# Substitutions in a nanobody against a DUF6941 family protein

The target is a DUF6941 family protein from an unclassified Thioalkalivibrio.

Target sequence: MPANPKTPRLGDLLICDDVRLEADGRYSLMGVYPGSVVTVHQLPTIISQLAFCFRFSGVTPTTKADFVFRSPDGHEARPISANPLQAPPETEEAIYIVHAAPLQVSQPGEHRIFIKASTHILETSFRIAQPK

Starting nanobody, numbered sequentially along the chain: QVQLVESGGGLVQAGGSLRLSCAASGIIFSEVILAWYRQDPGKQRALVARIYLAGGTNYDDSVKGRFTISRDNAKNTVHLQMNSLKPEDTAVYYCNAREVFSGPAYWGQGTQVTVSS

All structures and changes in binding here are computed predictions, not laboratory measurements.

## Tyr52→Asp and Leu53→Asn

Problem: In the binder's CDR2, Tyr52 rests against target Arg112 and Phe114. Leu53 touches target Phe114, Ile121 and Glu123, with a backbone hydrogen bond to Glu123. What happens with Asp52 and Asn53?

Solution: Computed binding drops sharply, so the starting design remains the parent. The model cannot place this candidate reliably. Small polar side chains probably cover the target's hydrophobic patch poorly.

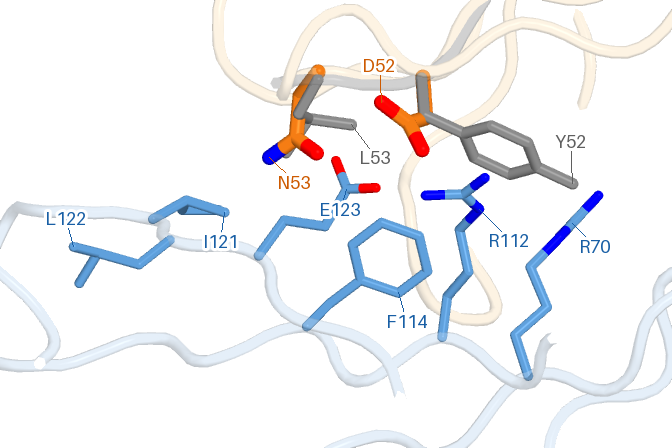
Tyr52→Asp and Leu53→Asn overlaid on the parent's pose, with old side chains gray, new ones orange, and target residues, including Arg112, Phe114 and Ile121, blue. Here and below, any dashes link polar atoms that lie close in one sampled model; some don't hold up in repeat predictions, and the text doesn't count them.

## Tyr52→Phe and Leu53→Phe

Problem: The same binder residues both touch target Phe114. What if each becomes phenylalanine, removing the hydroxyl at 52 and adding a ring at 53?

Solution: The candidate is far less likely to bind, by the model, and is dropped. No dependable complex emerges. Hydrophobicity alone seems insufficient: the hydroxyl, leucine's shape or both may matter.

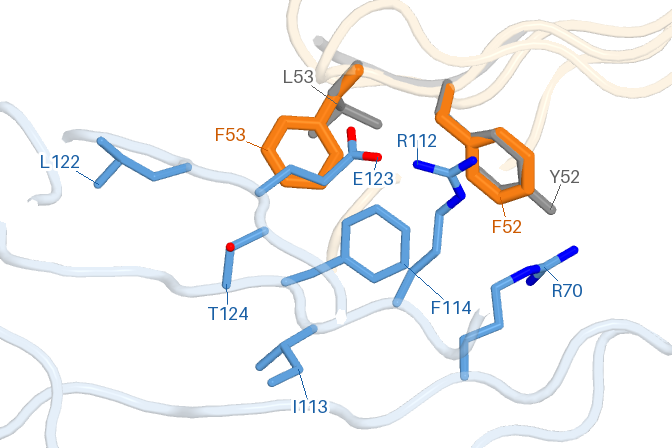
Tyr52→Phe and Leu53→Phe on the parent's pose, near target Arg112, Phe114 and Glu123.

## Ile33→Val and Ala54→Gly

Problem: The binder's Ile33, in CDR1, contacts target Arg70 and Phe114, while its Ala54 has a backbone hydrogen bond to target Glu123. What does trimming a carbon from each do?

Solution: Predicted binding is greatly reduced, and the parent stays. The binder's placement becomes uncertain. Valine may leave a gap, or glycine may loosen CDR2.

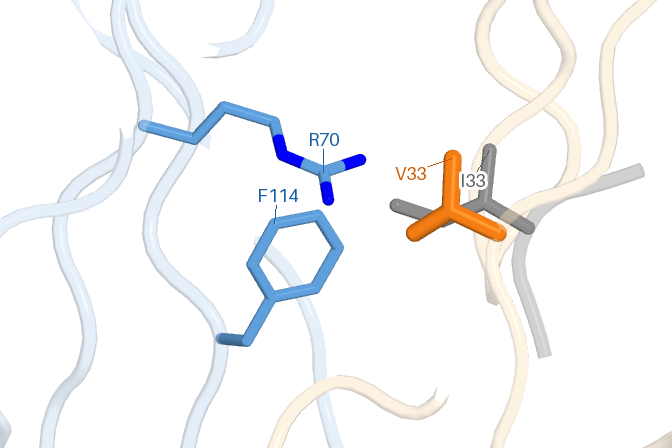
Ile33→Val beside target Arg70 and Phe114.

## Leu53→Phe and Ala54→Ser

Problem: Binder Leu53 and Ala54 both make backbone hydrogen bonds to Glu123, on a target strand. How do a ring at 53 and a hydroxyl at 54 fare?

Solution: Computed binding goes far down, and neither substitution is kept. The model finds no convincing arrangement, perhaps because added bulk disturbs the loop's approach to the strand.

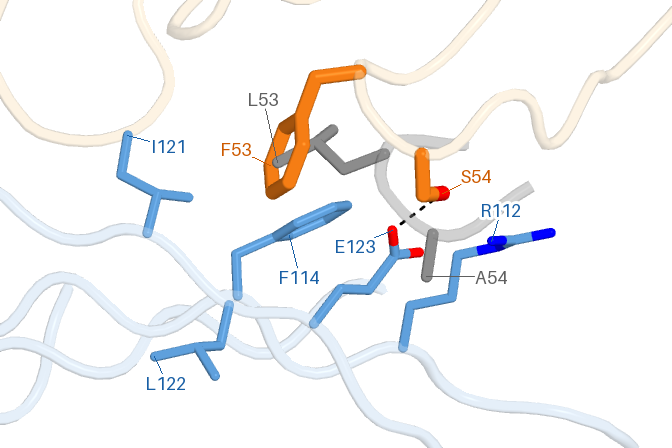
Leu53→Phe and Ala54→Ser with target Phe114, Ile121 and Glu123.

## Leu53→His and Phe101→Tyr

Problem: Phe101, in the binder's CDR3, lies against target Asp66, Val68, Phe114, Ile115, Lys116 and Ile121. Binder Leu53 also meets Phe114 and Ile121. What follows when both positions carry polar rings?

Solution: The model rates binding much less likely, so the parent is unchanged. There is no reliable structure to inspect, but burying polar groups without hydrogen-bond partners could be costly at either site.

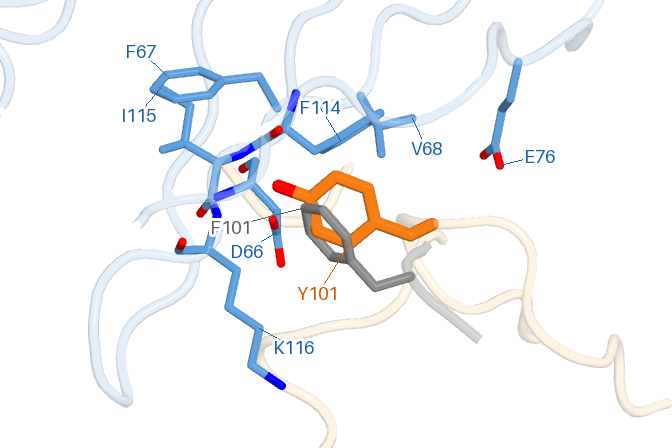
Phe101→Tyr on the parent's pose, among target Asp66, Val68, Phe114 and Lys116.

## Tyr52→Glu and Arg98→Asp

Problem: Binder Tyr52 touches target Arg112 and Phe114. Arg98, in CDR3, forms a salt bridge with target Glu76 but sits near the like charge of target Arg70. What do acids at both positions do?

Solution: Predicted binding falls steeply, and the candidate is set aside. Its docking is unresolved. Any attraction to the target's arginines apparently cannot make up for removing the ring and the Glu76 pairing.

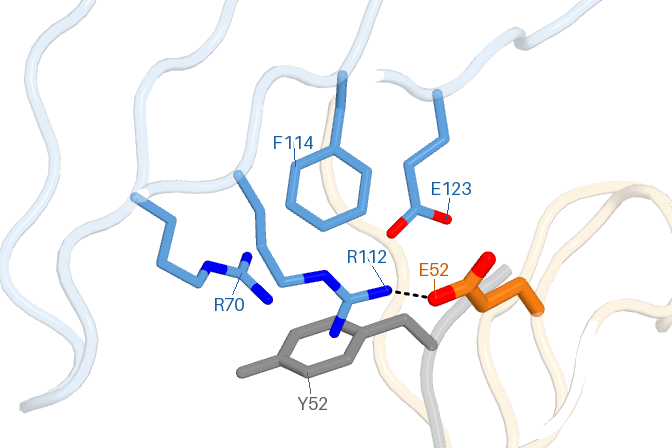
Tyr52→Glu near target Arg70, Arg112, Phe114 and Glu123.

## Ile33→Trp and Leu53→Met

Problem: Binder Ile33 and Leu53 both bring branched side chains to target Phe114. How does the interface respond to bulky tryptophan and flexible methionine?

Solution: This candidate is much less likely to bind, by the model, and the parent stands. No trustworthy complex is predicted. Tryptophan may crowd the site, or methionine may fit less snugly than leucine.

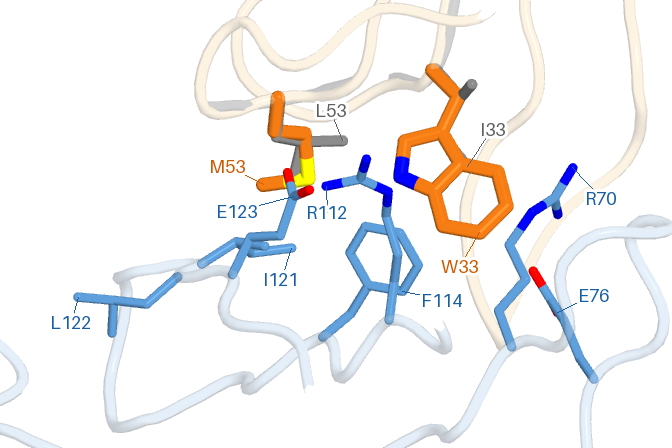
Ile33→Trp and Leu53→Met on the parent's pose, with target Arg70, Phe114 and Ile121.

## Leu53→Thr

Problem: Binder Leu53 reaches across target Phe114, Ile121 and Glu123. What if it alone changes, to threonine?

Solution: Computed binding goes down heavily, so leucine stays. This substitution is enough to leave the binder without a clear placement. Threonine is shorter and more polar, and probably cannot fill the hydrophobic space that leucine occupies.

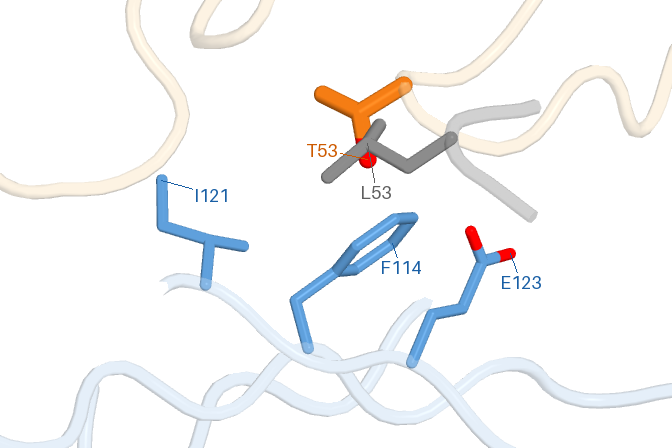
Leu53→Thr against target Phe114, Ile121 and Glu123.

## Ala54→Ile and Asn58→Asp

Problem: In the binder's CDR2, Ala54 offers only its backbone hydrogen bond to target Glu123, and Asn58 has no lasting contact. What comes of a larger side chain at 54 and an acid at 58?

Solution: Predicted binding is improved, and this candidate becomes the parent. Ile54 keeps the hydrogen bond and now also leans against Glu123, while Asp58 grazes target Arg112. Extra packing or charge attraction could be responsible, and the pair does not separate them.

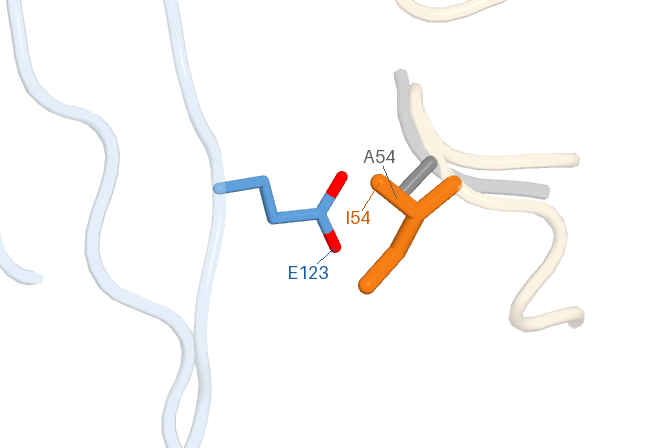
Ala54→Ile beside target Glu123.

## Pro104→Arg

Problem: Pro104, in the binder's CDR3, makes no consistent contact with the target. Does arginine there change anything?

Solution: Computed binding goes up, and Arg104 is carried forward. It makes no consistent contact either, but the interface shifts elsewhere. Binder Glu31 gains packing and a salt bridge with target Lys116. Binder Leu53 settles against target Ile121 and gives up its packing with Glu123, while binder Phe101 leaves Ile121. The effect looks indirect, perhaps because removing proline's constraint lets CDR3 adjust.

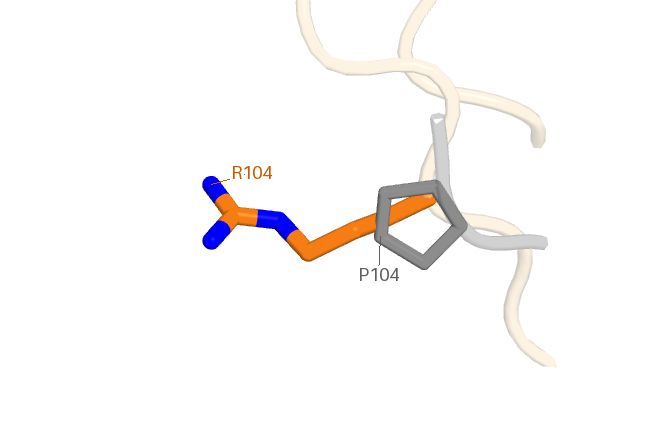
Pro104→Arg with the old binder laid onto the new pose and no target residue near enough to draw.

## Arg50→Tyr and Phe101→Tyr

Problem: Arg50, in the binder's CDR2, lies close to the positive charge of target Arg70. Binder Phe101 covers target Asp66, Val68 and Phe114 through Lys116. What if both become tyrosine?

Solution: Predicted binding is sharply reduced, and both substitutions are discarded. The model settles on no clear complex. Tyr101 also appears in an earlier large decline, which casts suspicion on its hydroxyl, but it is never tried alone.

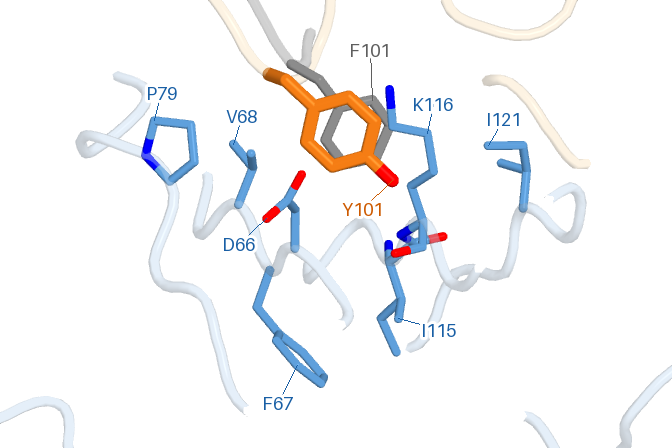
Phe101→Tyr on the parent's pose, near target Asp66, Val68, Pro79 and Lys116.

## Ile54→Leu and Arg104→Ser

Problem: Binder Ile54 rests against target Glu123, and binder Arg104 has no regular partner. What results from moving the branch point at 54 and placing a small, neutral residue at 104?

Solution: The candidate is more likely to bind, by the model, and takes over as parent. Leu54 reaches target Leu122 as well as Glu123, with a backbone hydrogen bond to the latter. Ser104 has no regular partner either. Leucine's fit along the strand is a plausible reason, though serine may contribute, and a positive charge at 104 appears unnecessary.

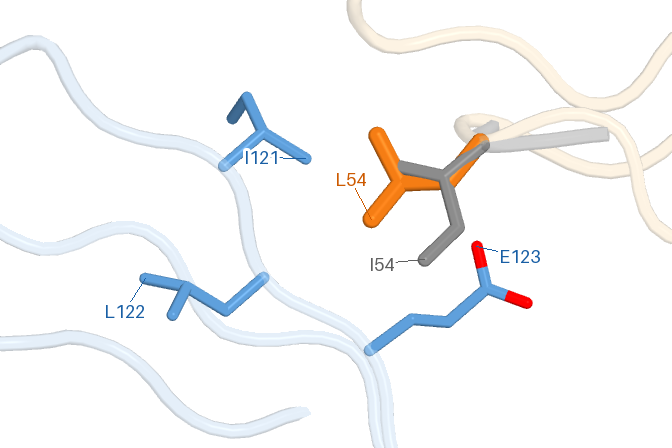
Ile54→Leu alongside target Ile121, Leu122 and Glu123.

## Tyr52→Asp and Phe101→Trp

Problem: Binder Tyr52 contacts target Arg112 and Phe114, and binder Phe101 spans the strands bearing target Val68 and Phe114. How do an acid and a larger ring compare?

Solution: Computed binding goes down by a wide margin, leaving the parent in place. Asp52 still touches Phe114 and forms salt bridges with target Arg70 and Arg112, but approaches the negative charge of target Glu123. Trp101 keeps phenylalanine's partners. Binder Leu54 loses its backbone hydrogen bond, and binder Arg98 no longer sits near Arg70 or packs against target Glu76. Repulsion and these shifts may outweigh the new salt bridges.

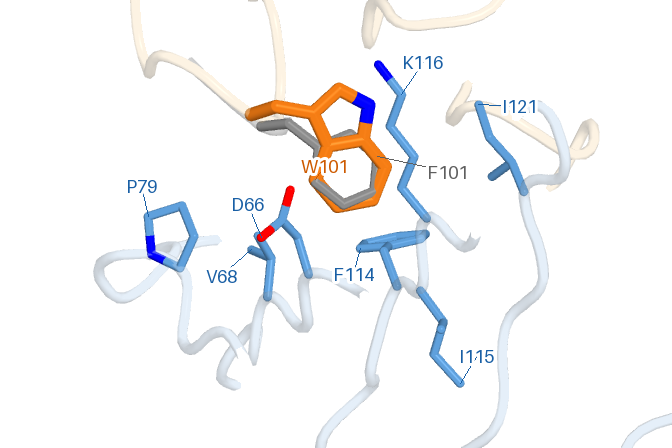
Phe101→Trp among target Asp66, Val68, Phe114 and Lys116.

## Glu31→Asp and Arg98→Glu

Problem: Glu31, in the binder's CDR1, touches target Ile121 and Lys116 and pairs with the lysine's charge. Binder Arg98 pairs with target Glu76, near Arg70. What happens on shortening the first and reversing the second's charge?

Solution: By the model, binding becomes far less likely, so the parent is retained. Asp31 keeps the salt bridge but loses the packing. Glu98 pairs with Arg70 but now faces the like charge of Glu76. The candidate probably trades one repulsion for another while covering less surface.

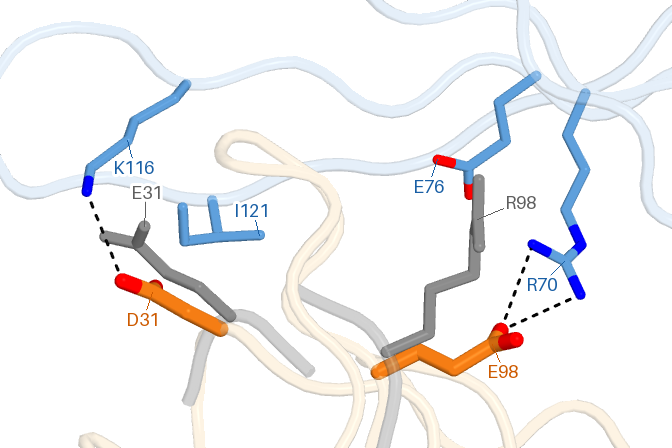
Glu31→Asp and Arg98→Glu with target Arg70, Glu76, Lys116 and Ile121.

## Glu31→Arg and Leu53→Phe

Problem: Binder Glu31 forms a salt bridge with target Lys116, and binder Leu53 lies over target Phe114 and Ile121. What do arginine and phenylalanine do in their places?

Solution: Predicted binding is much reduced, and neither is adopted. Arg31 only brushes target Thr119 and Ile121, and the salt bridge is gone. Phe53 retains leucine's contacts. Binder Phe101 gains target Phe67 and Ile121, but binder Ile33 leaves target Arg70 and binder Leu54 leaves target Leu122. The lost charge pair and altered packing may both contribute.

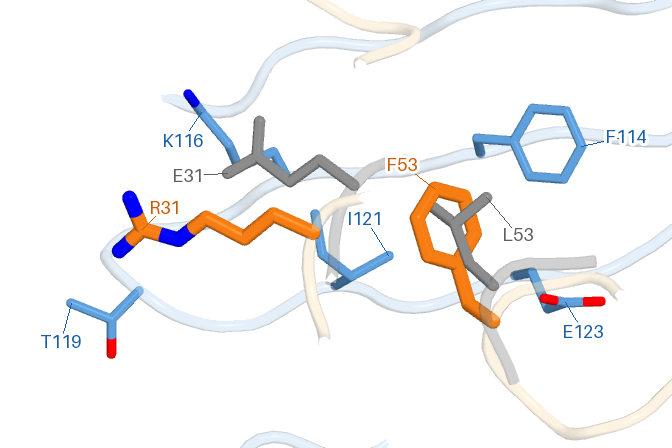
Glu31→Arg and Leu53→Phe near target Phe114, Lys116, Thr119 and Ile121.

## Leu54→Ile and Phe101→Lys

Problem: Binder Leu54 touches target Leu122 and Glu123, while binder Phe101 sits on a largely hydrophobic patch that includes target Asp66. What if 54 returns to isoleucine and 101 becomes lysine?

Solution: Computed binding falls a long way, and the parent is kept. The complex cannot be modelled with confidence. Since earlier parents carry Ile54, lysine is the likelier cause: it replaces a broad ring with a charge beside target Val68 and Phe114.

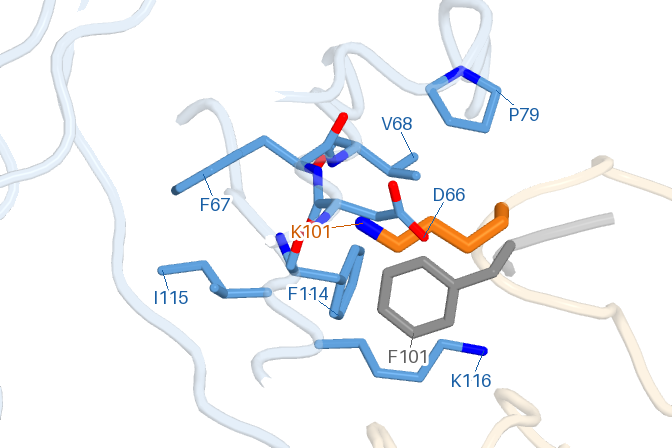
Phe101→Lys on the parent's pose, with target Asp66, Val68, Phe114 and Lys116.

## The resulting design and what the target favors

The best design carries Ala54→Leu, Asn58→Asp and Pro104→Ser. Its predicted binding is greatly improved over the start, although the model is only moderately confident of the interface.

Final sequence: QVQLVESGGGLVQAGGSLRLSCAASGIIFSEVILAWYRQDPGKQRALVARIYLLGGTDYDDSVKGRFTISRDNAKNTVHLQMNSLKPEDTAVYYCNAREVFSGSAYWGQGTQVTVSS

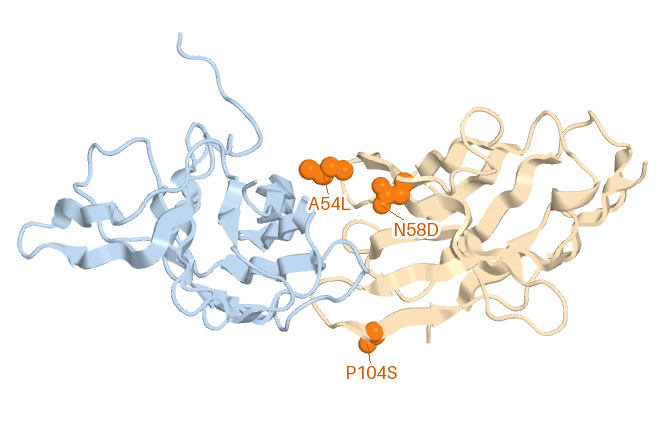
The whole final complex, with the target pale blue, the binder pale orange and side chains that differ from the start as orange spheres.

The predictions favor closely fitted hydrophobic cover around target Phe114, supplied by binder Ile33, Tyr52, Leu53, Val100 and Phe101. That means branched aliphatic residues at 33, 53 and 100, and aromatic rings at 52 and 101. The evidence is most direct for Leu53, while Val100 is never varied.

Around this core, they favor leucine at binder position 54, against target Leu122 and Glu123, with the backbone hydrogen bonds from CDR2 intact. Binder Glu31 suits target Lys116, and binder Arg98 suits target Glu76. Replacing the binder's Pro104 appears to help indirectly, and the separate value of Asp58 is unknown.

The predictions disfavor candidates that resize the core residues, make them polar or reverse the charges at binder positions 31 and 98, though most of this evidence comes from paired substitutions. In these models, a new salt bridge is no assurance of a gain when it brings a like charge close or disturbs the packing.